Researcher: The target is a DUF4440 domain-containing protein from Burkholderiales: MTCPNAQHADRTAAAAASPPDALQHAEAQIRDLIEARRLAWNAQDVAGYSRLLAVEAELTSATGKTAQGRDEILRLYLAQRQGVYRTAAITATVVQRIRFVTDEVAVAEASFAMTGVHTAAGVLPLVEGLNSYLLVRRAGSWVIWSMRALPTTAIGP

The starting binder is a 63-residue minibinder: MEEALRRFRELVEAGDPDLEQKAASILIYITEREDRGELTPEQKEEFEYLAALFREHLLRQMQ

Predicted complex (target, then binder):
Amino acid sequence: MTCPNAQHADRTAAAAASPPDALQHAEAQIRDLIEARRLAWNAQDVAGYSRLLAVEAELTSATGKTAQGRDEILRLYLAQRQGVYRTAAITATVVQRIRFVTDEVAVAEASFAMTGVHTAAGVLPLVEGLNSYLLVRRAGSWVIWSMRALPTTAIGP
Amino acid sequence: MEEALRRFRELVEAGDPDLEQKAASILIYITEREDRGELTPEQKEEFEYLAALFREHLLRQMQ
């Protein structure tokens, strides 16, 4: 009386072809995460923004400067909300692409639109860009492991 | 700073109709440094001149 090996092979093959519901659910969670960032950023909800970041998260600005760690990211954010972003709002975010590296690691690209940015040239009517996110699943939820502004005109170190 | 100013100058002086898209991040970056007092007087003078040209470009695009 021997259990057929074919049942295990079939389950392994089905697992390798993962049902679309699992991927759609993870994609929805990632889209929600990116929207939650926009909302927290706009509301100046520092606690909410903090919860979206891995403790070791890294942020690279469009000008190539990097904040390393959740605390540095939040300090940079707060400084910018007292300066160039003091009246700024991210008015739109559109997720362009999500790619899964593993079941627990994803890359997403999202465009954004922002108003209210103060500069030496005055308040800019519109700033648009593209951000690349690396996202990791931690304790049952997705968090931002890194965010990089794209495209950048590299300024150098 | 000199590299950022050089690149900003190049973009502004080229007169590209997509100046806003191509140069906004550099404009913001240098503005932050200016606000923190990190530009020399010569750098500040050049930046303010280039920023004024950027502003004129923006006004033309809003027609």
């Amino acid at each position: 009386m021997t259990c057929p090996n074919a049942q295990h092979a079939d389950r392994t093959a089905a697992a390798a072809a993962s049902p679309p519901d699992a991927l759609q659910h993870a994609e929805a969670q990632i889209r929600d995460l990116i929207e939650a960032r926009r909302l927290a950023w706009n509301a100046q909800d520092v606690a909410g923004y903090s919860r979206l970041l891995a403790v070791e998260a890294e942020l690279t600005s469009a000008t190539g400067k990097t904040a390393q760690g959740r605390d540095e990211i939040l300090r940079l954010y707060l400084a910018q909300r007292q300066g160039v972003y003091r009246t700024a709002a991210i008015t739109a975010t559109v997720v362009q692409r999500i790619r899964f590296v593993t079941d627990e690691v994803a890359v997403a690209e999202a465009s954004f639109a922002m108003t209210g940015v103060h500069t030496a040239a005055g308040v800019l009517p519109l700033v648009e860009g593209l951000n690349s996110y690396l996202l990791v699943r931690r304790a049952g939820s997705w968090v931002i492991w890194s965010m990089r502004a794209l495209p950048t005109t590299a300024i150098g170190p | 700073m000199e590299e950022a100013l050089r690149r900003f100058r190049e973009l502004v002086e080229a007169g590209d109709p997509d100046l806003e898209q191509k140069a906004a991040s550099i404009l913001i970056y240098i503005t932050e440094r200016e606000d923190r007092g990190e530009l020399t007087p010569e750098q500040k003078e050049e930046f303010e001149y280039l920023a004024a040209l950027f502003r004129e470009h923006l006004l033309r695009q809003m027609q």

Where do they meet?

Modeller: Mainly on the target's loops. Binder helices 2 and 3 lie against target Thr119, Ala120, Ala121 and Leu124, with helix 2 also reaching Thr63, Gln80, Val84 and Ile155. All structures and binding changes here are computed, not measured.

Researcher: Should I expect p.Ile26Phe + p.Leu27Ile to leave binding intact, or change it?

Modeller: Change it, much for the worse, the model predicts. In helix 2, Ile26 rests on target Thr153 and Ile155, and Leu27 on target Thr119, Ala121 and Leu124. The mutant finds no reliable placement. Added bulk or altered branching could spoil the fit, but neither swap is isolated.

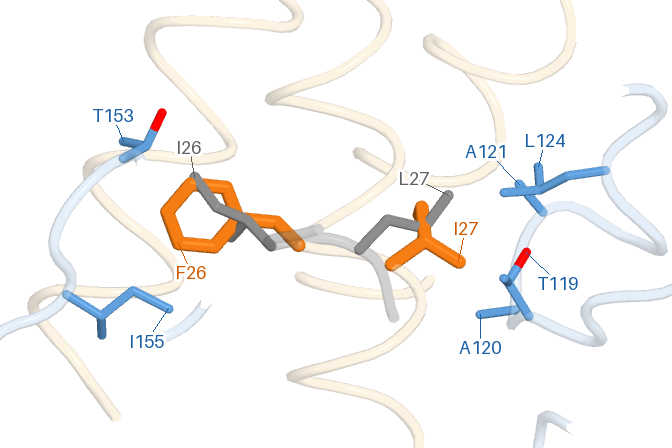
Close-up of p.Ile26Phe + p.Leu27Ile on the earlier pose, with old side chains gray, new ones orange and target residues, including Thr119, Leu124 and Ile155, blue. Here and below, any dashes link polar atoms that lie close in one sampled model; the description keeps to bonds found in a majority of the models.

Researcher: Would p.Ile28Arg + p.Ala51Met bind less well than the starting design?

Modeller: Yes, less well, as modelled. Ile28 in helix 2 covers target Val84 and Val117, while Ala51 in helix 3 meets target Ala120 and Ala121. The mutant docks differently, with Arg28 pairing with target Asp103 and Met51 touching target Leu134 and Trp145. Long side chains may not suit the original nonpolar patches.

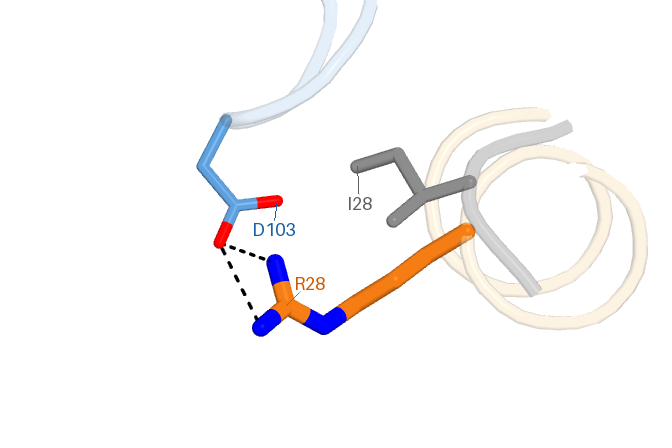
Close-up of p.Ile28Arg by target Asp103, with the old binder laid onto the new pose.

Researcher: Does p.Glu20Tyr improve affinity?

Modeller: No, predicted affinity drops sharply. Glu20 in helix 2 only grazes target Pro125, and with tyrosine no dependable pose emerges. So faint a contact hardly explains the drop.

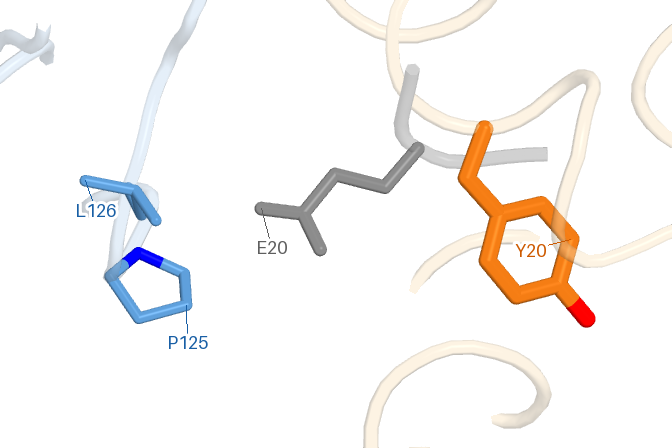
Close-up of p.Glu20Tyr on the earlier pose, by target Pro125 and Leu126.

Researcher: Does p.Ala51Met alone make the binder less effective?

Modeller: Yes, far less effective in the prediction. Alanine's methyl group sits against target Ala120 and Ala121, whereas methionine leaves the placement uncertain. There is probably little room beside that loop.

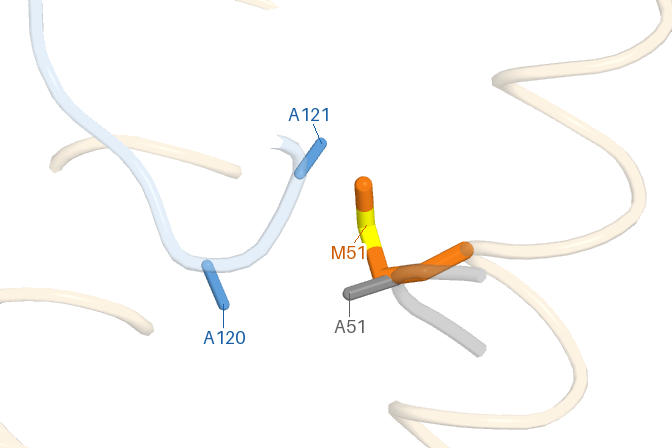
Close-up of p.Ala51Met by target Ala120 and Ala121.

Researcher: True or false: p.Glu20Leu + p.Ser25Phe strengthens binding.

Modeller: False; computed binding is much weaker. Both helix 2 positions originally just brush the target, Glu20 at Pro125 and Ser25 at Ala62 and Thr63. The binder relocates, putting Leu20 on target Leu134, Val136 and Trp145, and Phe25 on target Arg148. The added hydrophobic surface may favor a competing pose.

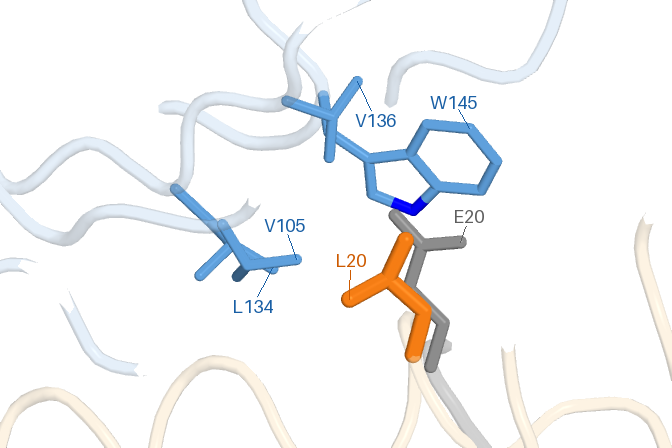
Close-up of p.Glu20Leu by target Leu134, Val136 and Trp145, with the old binder laid onto the new pose.

Researcher: Should I expect p.Arg7Pro to change binding?

Modeller: Yes, for the worse, by prediction. Arg7 in helix 1 leans on target Thr153, and proline makes no lasting contact. Binder Ile26 also loses target Thr153 and Ile155, and binder Tyr29 loses Ile155. Lacking a backbone NH, proline may disturb the helix.

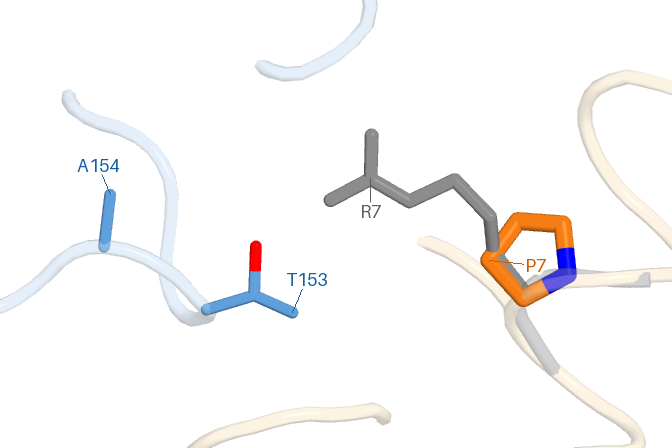
Close-up of p.Arg7Pro by target Thr153 and Ala154.

Researcher: Would p.Arg55Gln bind less well?

Modeller: Yes, it is expected to bind far less well. Arg55 in helix 3 lies against target Ala121. Gln55, in a different pose, touches target Leu134 and hydrogen-bonds to Ser146 and Arg148. Arginine's length or charge may help select the original pose.

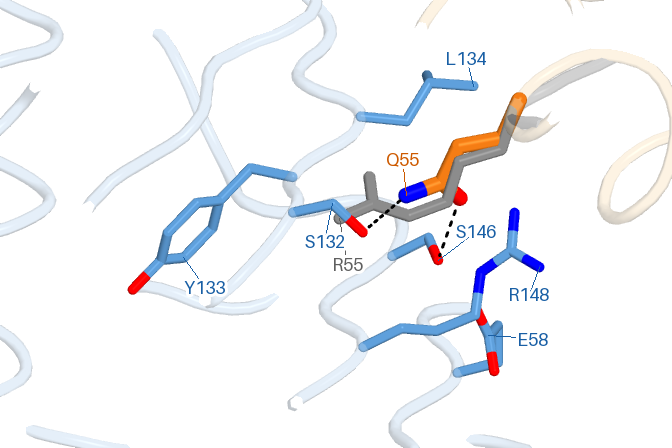
Close-up of p.Arg55Gln by target Leu134, Ser146 and Arg148, with the old binder laid onto the new pose.

Researcher: Does p.His57Asn improve affinity?

Modeller: Yes, predicted affinity improves, making this the best design so far. Neither side chain holds a target contact from this helix 3 position, so contacts don't explain the gain. Binder Ile26 and Tyr29 lose the same contacts as in the proline mutant, suggesting those are dispensable.

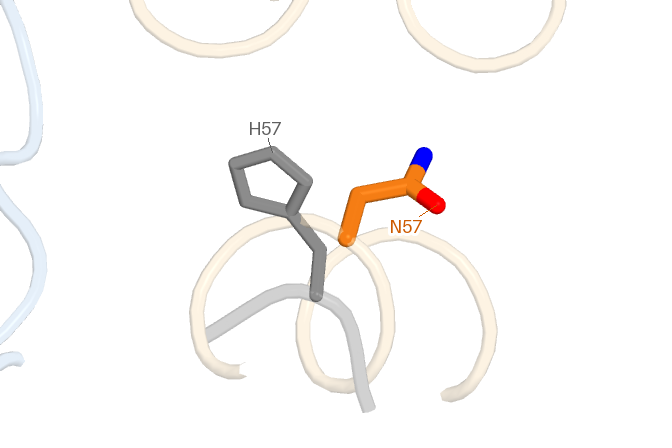
Close-up of p.His57Asn, with no target residue near enough to draw.

Researcher: With Asn57 carried forward, does p.Glu32Met make the binder less effective?

Modeller: Yes, far less, according to the model. Glu32 in helix 2 hydrogen-bonds to target Gln80 and lies against Val84. The mutant has no convincing pose. Methionine offers similar reach without a carboxylate, so the polar tip probably matters.

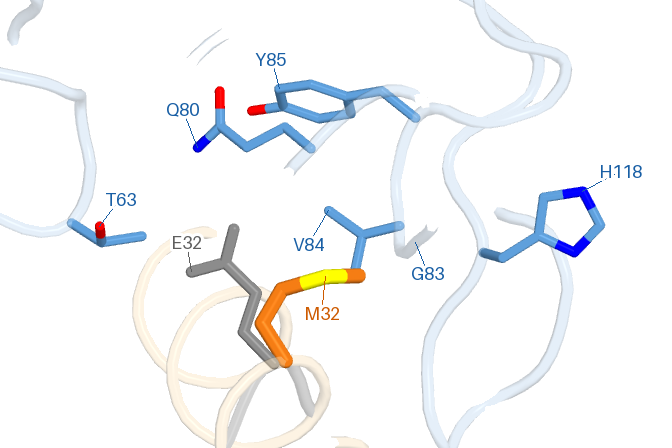
Close-up of p.Glu32Met on the earlier pose, by target Thr63, Gln80 and Val84.

Researcher: True or false: p.Asp35Ile strengthens binding.

Modeller: False; predicted binding weakens greatly. Asp35 in helix 2 only skims target Val84. Isoleucine makes no stable contact, and the binder changes pose. The contacts offer no clear reason.

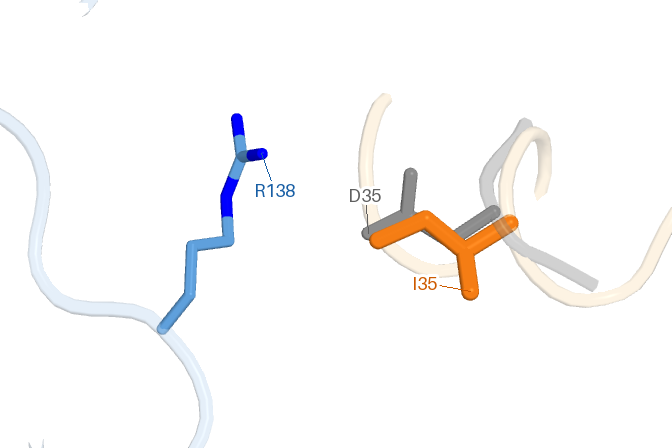
Close-up of p.Asp35Ile near target Arg138, with the old binder laid onto the new pose.

Researcher: Should I expect p.Thr31Val to leave binding intact?

Modeller: No, expect a large change for the worse. Thr31 in helix 2 nestles against target Val84 and Thr119 and hydrogen-bonds to the Ala120 backbone. Val31 ends up against target Arg138 in another pose. Valine has threonine's shape without its hydroxyl, which suggests that hydrogen bond is an anchor.

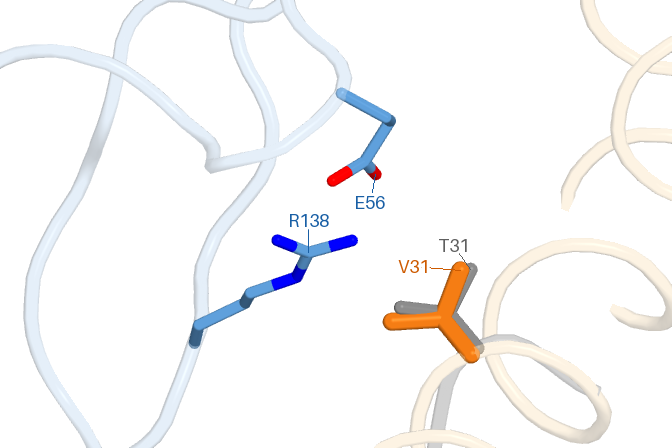
Close-up of p.Thr31Val by target Glu56 and Arg138, with the old binder laid onto the new pose.

Researcher: Would p.Arg36Glu bind less well than the best design so far?

Modeller: No, it is predicted to bind better, and it carries forward. Arg36 in helix 2 sits near target Lys65, positive against positive. Glutamate forms a salt bridge instead, the likely source of the gain. Nearby, binder Glu32 switches its hydrogen bond from target Gln80 to Thr63, binder Arg33 bonds to the Thr63 backbone, and binder Ile28 trades target Val84 for Leu124.

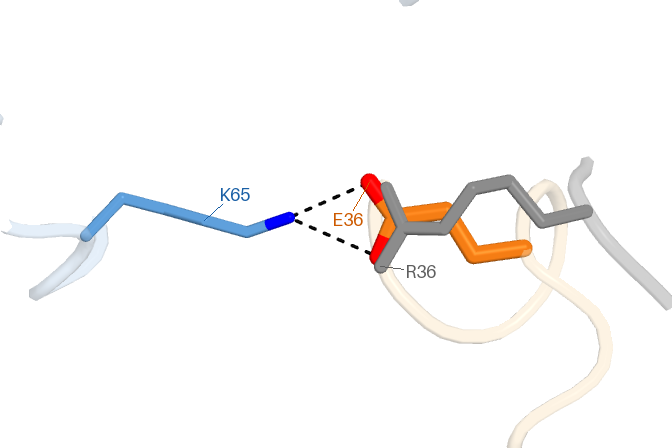
Close-up of p.Arg36Glu by target Lys65.

Researcher: Does p.Glu32Tyr improve affinity?

Modeller: No, computed affinity falls steeply. The ring touches target Thr63, Lys65, Gln80 and Val84, and binder Glu38 gains a salt bridge to Lys65. However, the hydrogen bonds from binder positions 32 and 33 to target Thr63 disappear. As with methionine, nonpolar surface seems a poor substitute for the carboxylate.

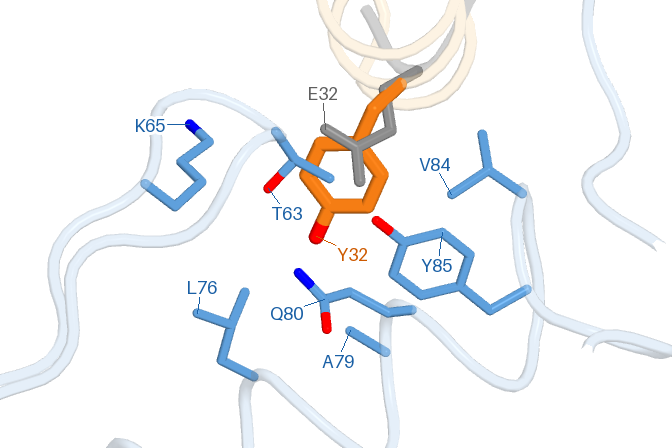
Close-up of p.Glu32Tyr by target Thr63, Lys65, Gln80 and Val84.

Researcher: Does p.Phe47Met make the binder less effective?

Modeller: Yes, less effective, as predicted. Both side chains touch target Ala120 from helix 3. Despite new contacts elsewhere, binder Ala51 loses target Ala120, and binder Ile28 loses target Leu124 and Val127. The rigid ring may brace the interface better than flexible methionine.

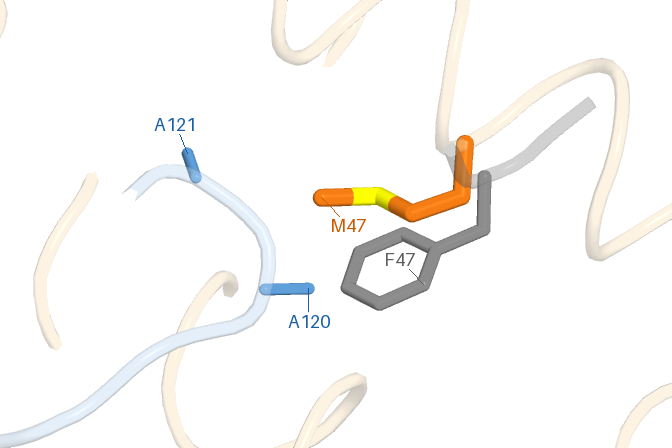
Close-up of p.Phe47Met by target Ala120 and Ala121.

Researcher: True or false: p.Val12Ala + p.Glu20Tyr strengthens binding.

Modeller: True, predicted binding improves, and both swaps join the best design so far. Position 12 in helix 1 has no persistent target contact either way. Tyr20 hydrogen-bonds to the target's Leu126 backbone, where Glu20 holds nothing. Binder Gln21, Glu32 and Phe54 gain contact with target Glu128, Lys65 and Leu124, respectively. Tyr20 fares badly in the starting design, so its surroundings seem to matter.

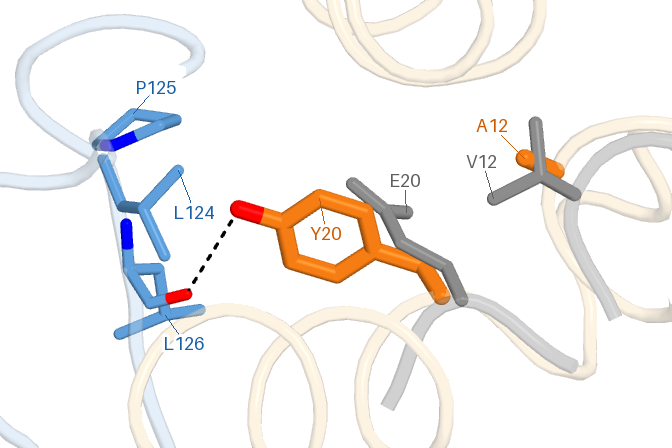
Close-up of p.Val12Ala + p.Glu20Tyr with target Leu124, Pro125 and Leu126.

Researcher: Should I expect the reversal, p.Tyr20Glu, to change binding?

Modeller: No, expect it to stay about intact. Position 20 loses its bond to target Leu126 and binder Phe54 loses contacts, but binder Gln21 takes over bonding to that backbone. This points to Ala12 for the preceding gain, perhaps through packing within the binder. Tyr20 stays, as the reversal offers no clear advantage.

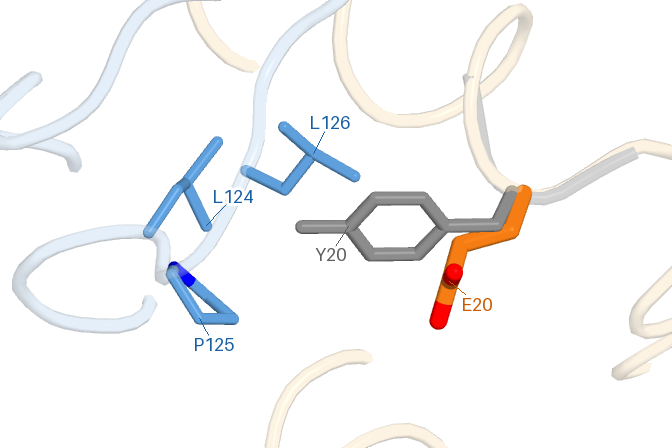
Close-up of p.Tyr20Glu by target Leu124, Pro125 and Leu126.

Researcher: Would p.Thr31Ser bind less well?

Modeller: No, about as well in the model, so Thr31 remains. Serine gives up target Val84 but keeps Thr119 and the hydrogen bond to the Ala120 backbone. Together with the valine mutant, this suggests the hydroxyl matters more than the methyl.

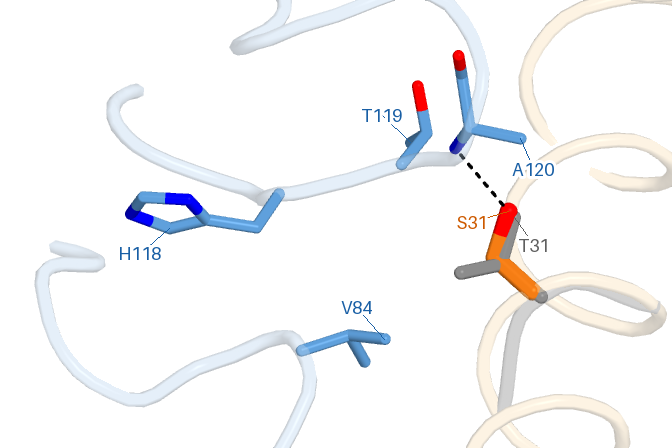
Close-up of p.Thr31Ser by target Val84, Thr119 and Ala120.

Researcher: Does p.Glu36Asp improve affinity?

Modeller: No, predicted affinity is steady, and Glu36 remains. The shorter aspartate still forms the salt bridge with target Lys65, so charge appears more important than length.

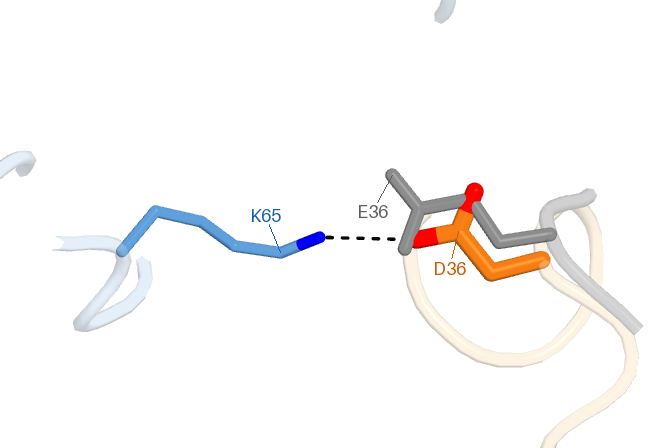
Close-up of p.Glu36Asp by target Lys65.

Researcher: Which design is best overall?

Modeller: The one carrying p.Val12Ala + p.Glu20Tyr + p.Arg36Glu + p.His57Asn. It is predicted to bind far better than the start, with a confidently modelled interface. Its sequence is: MEEALRRFRELAEAGDPDLYQKAASILIYITEREDEGELTPEQKEEFEYLAALFRENLLRQMQ

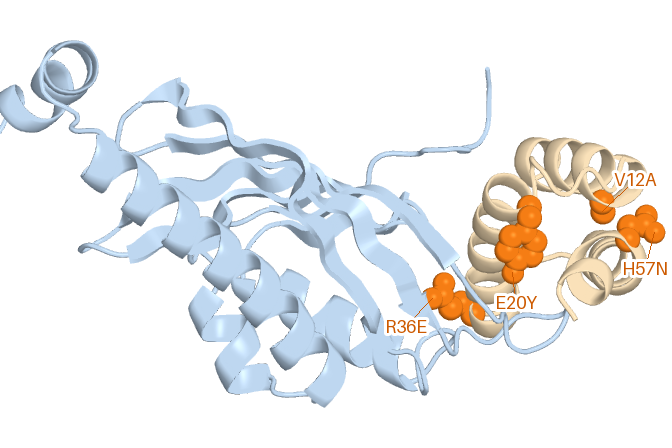
The whole final complex, with the target pale blue, the binder pale orange and side chains that differ from the start as orange spheres.

Researcher: What does this target want from a binder?

Modeller: The predictions favor a close nonpolar fit around the target's Thr119 to Leu124 loop, supplied by binder Leu27, Ile28, Phe47, Ala51 and Phe54, with Arg55 alongside. They prefer a small side chain at binder position 51 and the ring at 47.

They also favor a hydroxyl at binder position 31 for the target's Ala120 backbone, glutamate at 32 for target Thr63, and either acidic residue at 36 for target Lys65. Away from the interface, Ala12 and Asn57 appear helpful, while position 20 accepts tyrosine or glutamate in the final setting.

They disfavor positive charge at binder position 36, proline at 7, glutamine at 55, bulk at 51, and hydrophobic replacements for the polar groups at 31, 32 and 35.